Designing a minibinder against a Rieske domain protein

The target is a Rieske domain-containing protein from Thioflexithrix psekupsensis, and its sequence here may cover just one domain. The binding site combines a largely hydrophobic stretch of strand with nearby loops bearing acidic and aromatic side chains.

Target sequence: MTQLDTDWLPLAELYQIPEQGCLFILVNDDLLLVGREGENVHCFEAKCPHLGYSLELGQVNGDSITCPFHKYRFSLKDGHCRNAICDNLTRYEVKIENQHAFVKFNR

Starting binder, 84 residues: VVKLSKREERNLIKRINENHEGKVKEEGRMPTKKEARKIRRKIVKIYEFPYGRLSRRLLRKVRRSQRRLLRKMKRDPKKYFKNQ

Here is the predicted structure of the unmutated complex.
Amino acid sequence: MTQLDTDWLPLAELYQIPEQGCLFILVNDDLLLVGREGENVHCFEAKCPHLGYSLELGQVNGDSITCPFHKYRFSLKDGHCRNAICDNLTRYEVKIENQHAFVKFNR
Amino acid sequence: VVKLSKREERNLIKRINENHEGKVKEEGRMPTKKEARKIRRKIVKIYEFPYGRLSRRLLRKVRRSQRRLLRKMKRDPKKYFKNQ
């Protein structure tokens, strides 16, 4: 099936993705943050939508990440900002095959 | 040992530098030595996922580039603190 989905790129084995917090993964040159709830994997761009700062230095607490610059807090499950009116994290489509997560990139 | 392409090495260094520049811009001060090390180590760890280690040569190059940037920012603080 991956042969028919040319834009699917590998993320990680399911066991490598934490259910608390997140895993930062580079796919090509794009930094993504990845979490899961059981077998449901969530993948977002690791970029704060406020001013576009990268989130790799963000404080991770349970199921949220806080941007280190202006303290916007985002859910790692749905990408929604929880403590202010702010755009959500950019979300990517994920599929699971044989306990491995893949992300869909558009060109 | 993880082998990065030349492009990936440049992107690693660029990412570290941009985080330092962003922190200085938003906080209006130079990072401490502890803060600078923390930024470098966290970003290096991303490139080492899942089980790799960057070479000692590359890590030394990254540290030198970081020190060069910090010296540059110290020498011209007005250039880097414009949007406080």

Every structure and outcome below reflects a model's prediction of the interface, with nothing measured at the bench.

The starting binder engages through two helices. On the first, Arg7, Asn11 and Arg15 meet target Asp29, Asn19 hydrogen-bonds to target Glu56, and Glu26 reaches target Tyr53, Phe69 and His70. On the second, Ile39, Lys42 and Ile43 lie over target Glu56 and Leu57, while Ile46, Tyr47 and Phe49 cover the strand from target Leu23 to Leu26. Each design changes the running best, initially this starting binder, and is compared with it.

The first design combines Y47L and P50Y, and predicted binding is far weaker. In the second helix, binder Tyr47 rests on target Leu26 and Pro50 only grazes target Gln16. The variant has no reliable placement on the target. Losing one ring or crowding in another could each be responsible, and neither change is kept.

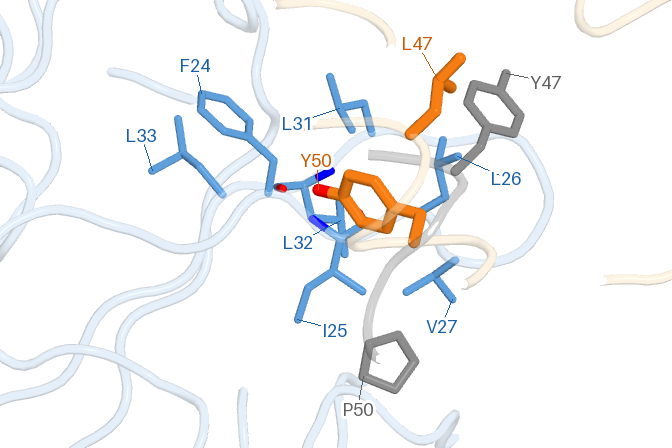
Y47L and P50Y laid onto the earlier pose near target Phe24, Ile25 and Leu26, with old side chains in gray, new ones in orange and target residues in blue. These views use one predicted model apiece and draw its polar contacts as dashes; the text counts only contacts that most of the models share.

With F49L, predicted affinity falls sharply. Binder Phe49 sits against target Gln16, Leu23 and Ile25, and with leucine the complex cannot be modelled with confidence. Leucine is still hydrophobic, so the patch probably needs the reach and broad face of the ring. Phe49 stays.

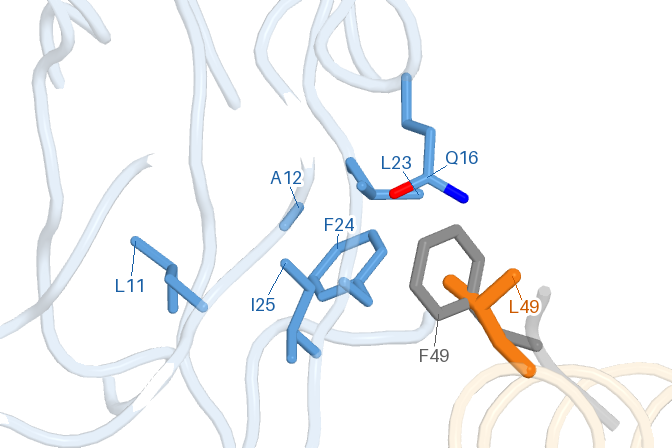
F49L beside target Gln16, Leu23 and Ile25.

R15D is predicted to diminish binding greatly. Binder Arg15 hydrogen-bonds to the backbone of target Asp29 and leans on Glu56, whereas the aspartate variant finds no convincing pose. A short, negative side chain between these acidic residues would likely lose the bond and add repulsion, so arginine remains.

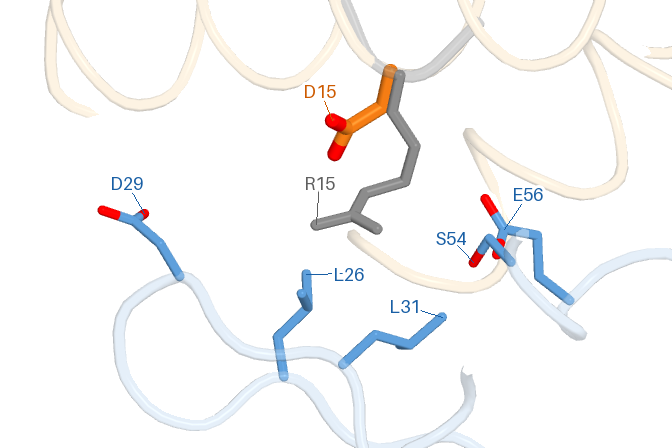
R15D overlaid on the earlier pose, with target Asp29, Ser54 and Glu56.

Next come R7M and I43E, for which predicted affinity is much lower. Binder Arg7 forms a salt bridge with target Asp29, and Ile43 lies against target Glu56. Methionine cannot form that bridge, and glutamate would bring like charges together. With no dependable pose, the two effects cannot be separated, and both changes are dropped.

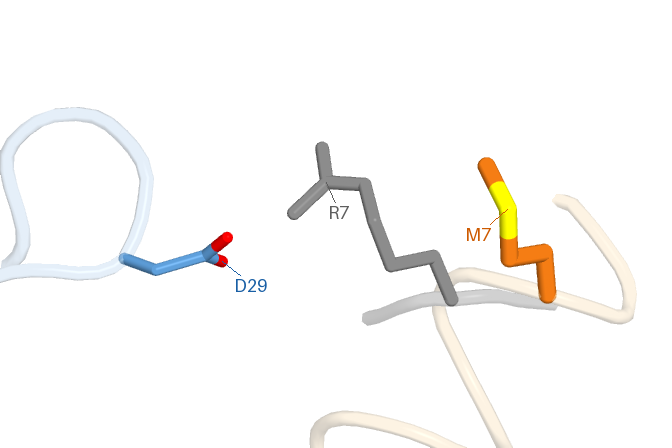
R7M placed on the earlier pose, next to target Asp29.

G22S makes predicted binding stronger. Binder Gly22, in the first helix, hardly reaches target Tyr53 and Phe69, but serine settles against both rings. The small side chain seems to fill space that glycine leaves empty, and it may also steady the helix. This design becomes the running best.

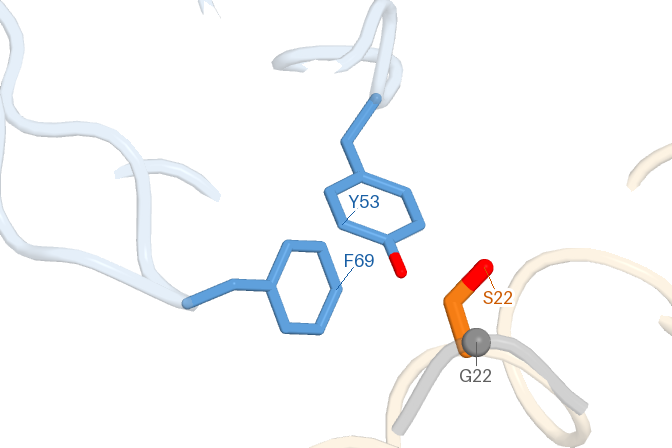
G22S with target Tyr53 and Phe69.

For K25R together with Y51L, predicted binding is much weaker. Binder Lys25 only brushes target Tyr53, while binder Tyr51 hydrogen-bonds to target Tyr15. The variant's position on the target is uncertain. Leucine's inability to make that bond is a plausible cause, though the arginine may contribute. Neither is carried forward.

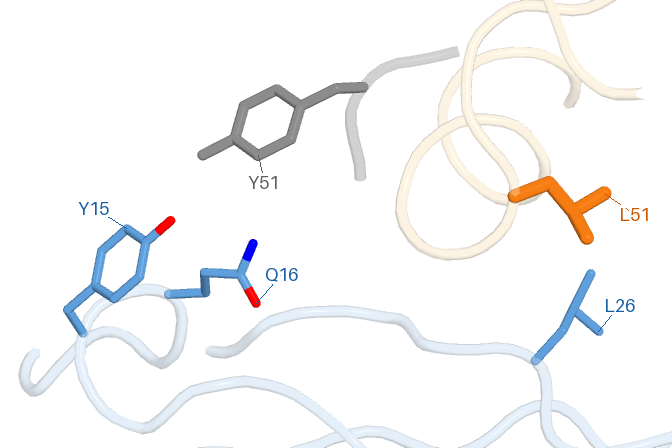
Y51L superimposed on the earlier pose, near target Tyr15, Gln16 and Leu26.

Under P50F, predicted affinity drops steeply. Unlike proline, the new ring packs against target Ile25 and Leu26, and binder Arg15 gains a salt bridge with target Glu56. However, binder Phe49 loses target Gln16 and Ile25, and binder Tyr51 loses its bond to target Tyr15. The bulky ring appears to win its contacts by displacing its neighbours, and it is set aside.

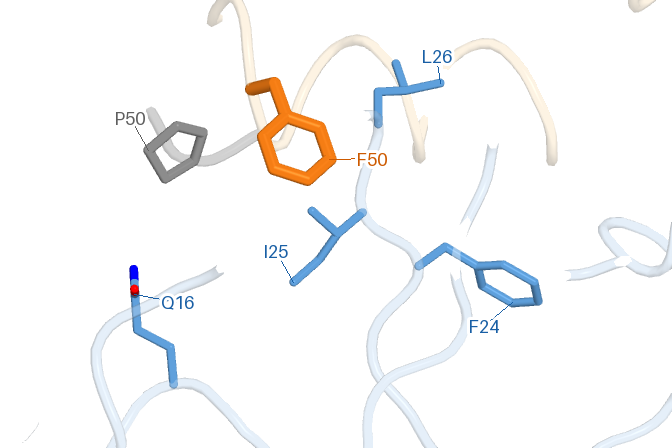
P50F among target Gln16, Phe24, Ile25 and Leu26.

The pair N19R and I43T is predicted to diminish binding severely. Binder Asn19 hydrogen-bonds to target Glu56 and touches Leu57, and Ile43 meets Glu56 from the other helix. No trustworthy pose emerges. Arginine may be too long despite its complementary charge, or threonine too polar for the packing. The running best is unchanged.

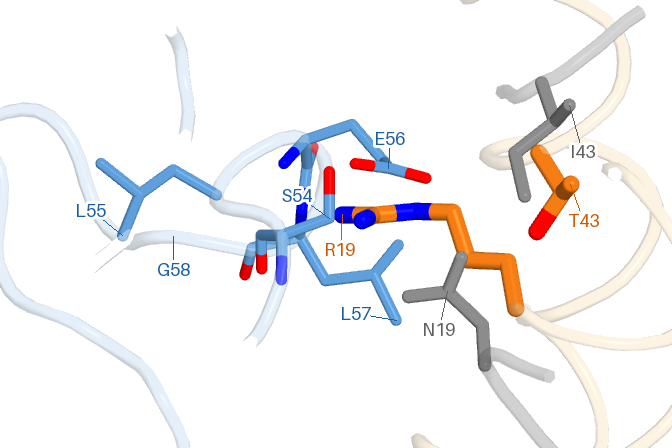
N19R and I43T laid over the earlier pose, by target Glu56 and Leu57.

E26D lowers predicted affinity. Binder Glu26 hydrogen-bonds to target Tyr53 and His70 and packs against Tyr53 and Phe69. Aspartate retains His70 and Phe69 but lets go of Tyr53. Since the charge is the same, glutamate's extra methylene is probably what lets it span this cluster, and it is retained.

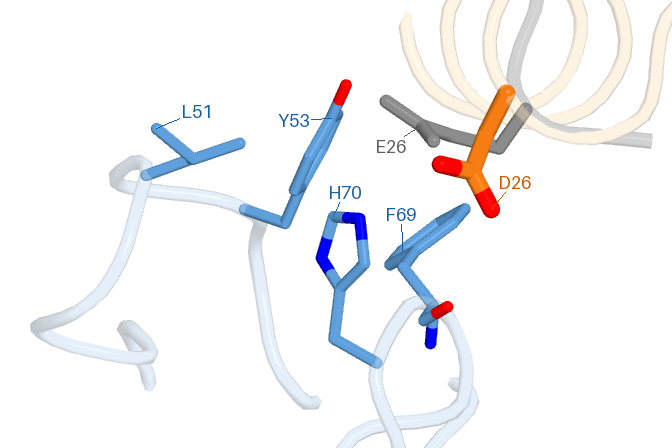
E26D with target Tyr53, Phe69 and His70.

When I39A and I43A are made together, predicted binding is far weaker. These binder isoleucines, a helical turn apart, cover target Leu57 and Glu56 respectively. The alanine variant cannot be placed confidently, perhaps because methyl groups leave too little surface against this loop. The share of each change is unknown, and both are discarded.

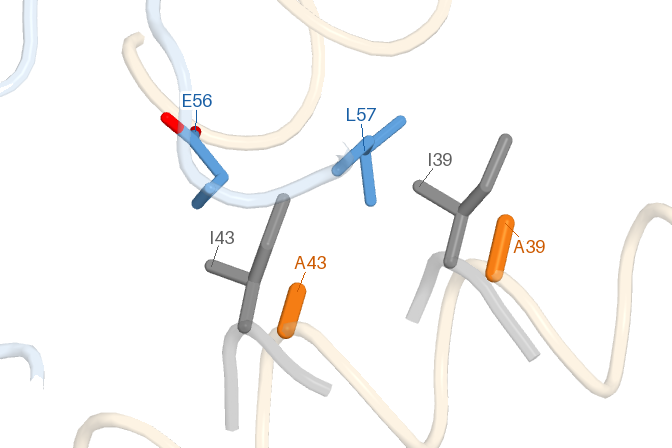
I39A and I43A mapped onto the earlier pose, beside target Glu56 and Leu57.

I43V leaves predicted affinity about the same. Valine at this binder position scarcely touches target Glu56, while binder Arg15 picks up a salt bridge to that residue. Either the effects offset each other or the missing methyl matters little. The running best keeps isoleucine.

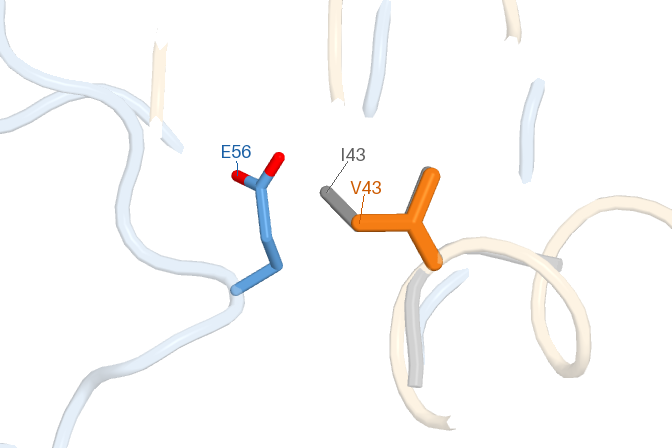
I43V next to target Glu56.

P50N is predicted to boost binding. Where binder Pro50 only skims target Gln16, asparagine hydrogen-bonds to the backbone of target Phe24 and Leu26 and packs against Ile25 and Leu26. Its amide can both donate and accept, which likely suits an exposed strand edge. Elsewhere, binder Arg15 trades packing on target Glu56 for a salt bridge, binder Asn11 packs against target Asp29, and binder Tyr51 against target Leu26. Binder Lys42 and Ile46 give up packing on target Glu56 and Leu31, respectively. The running best now carries G22S and P50N.

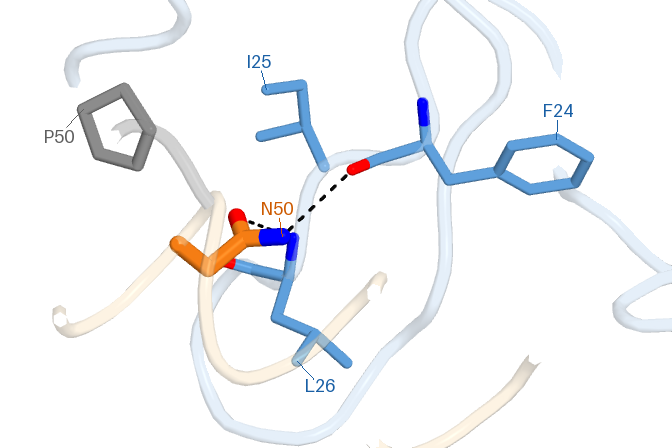
P50N with target Phe24, Ile25 and Leu26, the old binder laid onto the new pose.

With K23F and Y47F, predicted affinity rises. Binder position 23 barely reaches target Phe69 as either residue, and position 47 rests on target Leu26 with or without its hydroxyl. Farther off, binder Arg7 adds packing on target Asp29 and Arg15 bonds to target Ser54, while Asn11 loses its hydrogen bond to Asp29. These contacts do not clearly explain the gain or assign it to either change. Both join the running best.

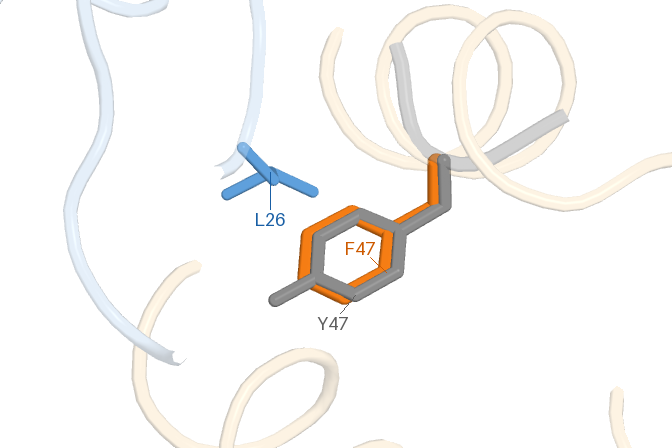
Y47F against target Leu26.

Predicted binding is weaker with N50D. Aspartate at this binder position still packs against target Ile25 and Leu26 and bonds to the Leu26 backbone, but the bond to Phe24 is gone. A carboxylate cannot donate a hydrogen bond, which supports the idea that the strand edge needs both halves of the amide. Asn50 stays.

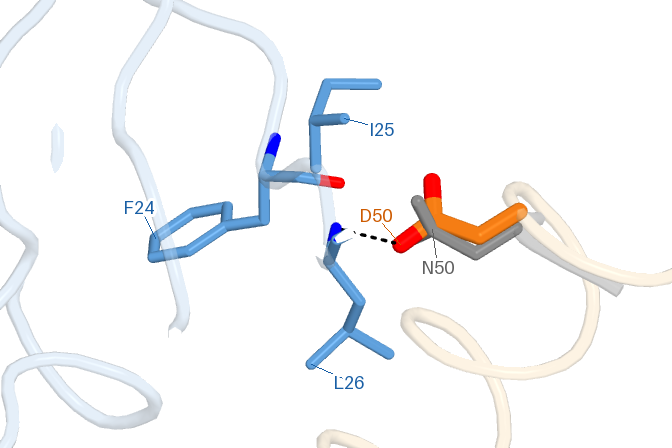
N50D alongside target Phe24, Ile25 and Leu26.

Combining F47V and N50I makes predicted affinity far lower. Valine removes the binder's ring from target Leu26, and isoleucine has no polar group for the backbone of target Phe24 and Leu26. The model offers no credible pose, and either loss could account for it. Both changes are left behind.

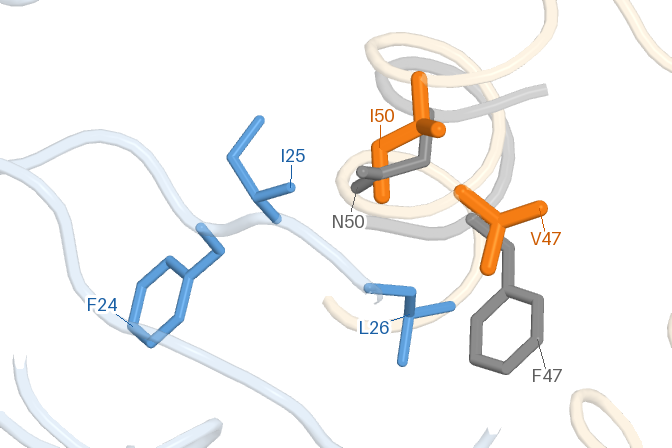
F47V and N50I near target Phe24, Ile25 and Leu26.

F47W is predicted to diminish binding. Tryptophan at this binder position packs against target Leu26 just as phenylalanine does. Binder Lys42 gains a bond to the backbone of target Gly58, and binder Arg7 loses its packing on target Asp29. The larger ring may nudge the binder, though the contacts give no clear cause. Phe47 remains.

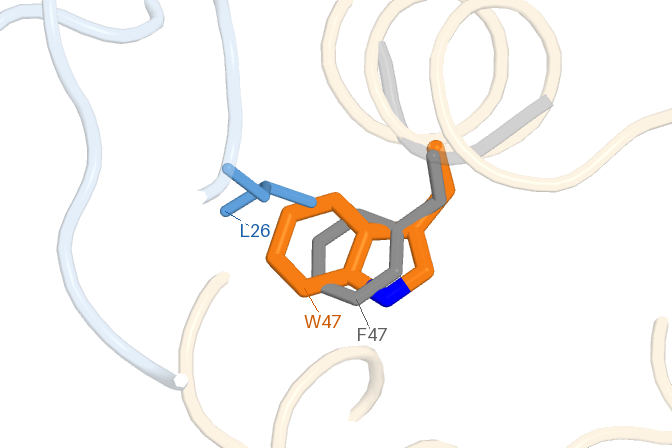
F47W beside target Leu26.

The best design overall carries G22S, K23F, Y47F and P50N. Its interface is modelled with confidence, and its predicted binding is far stronger than that of the starting binder.

Final sequence: VVKLSKREERNLIKRINENHESFVKEEGRMPTKKEARKIRRKIVKIFEFNYGRLSRRLLRKVRRSQRRLLRKMKRDPKKYFKNQ

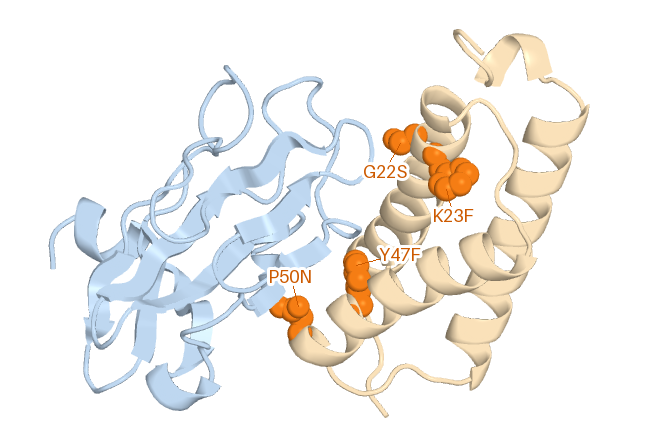
The whole final complex, with the target in pale blue, the binder in pale orange and side chains that differ from the start as orange spheres.

Along the target strand from Leu23 to Leu26, the predictions favor an asparagine at binder position 50 to bond with the backbone, flanked by phenylalanines at 47 and 49, with Ile46 and Tyr51 nearby. Around target Asp29 and Glu56, they favor keeping binder Arg15, and the best design also retains Arg7, Asn19 and Lys42. Binder positions 39 and 43 appear to suit branched hydrophobic residues, with valine tolerated at 43. Target Tyr53, Phe69 and His70 are best met by serine at binder position 22 and a full-length glutamate at 26. The predictions argue against an acid at binder position 15, a shorter acid at 26, tryptophan at 47, leucine at 49, and a bulky ring or a carboxylate at 50.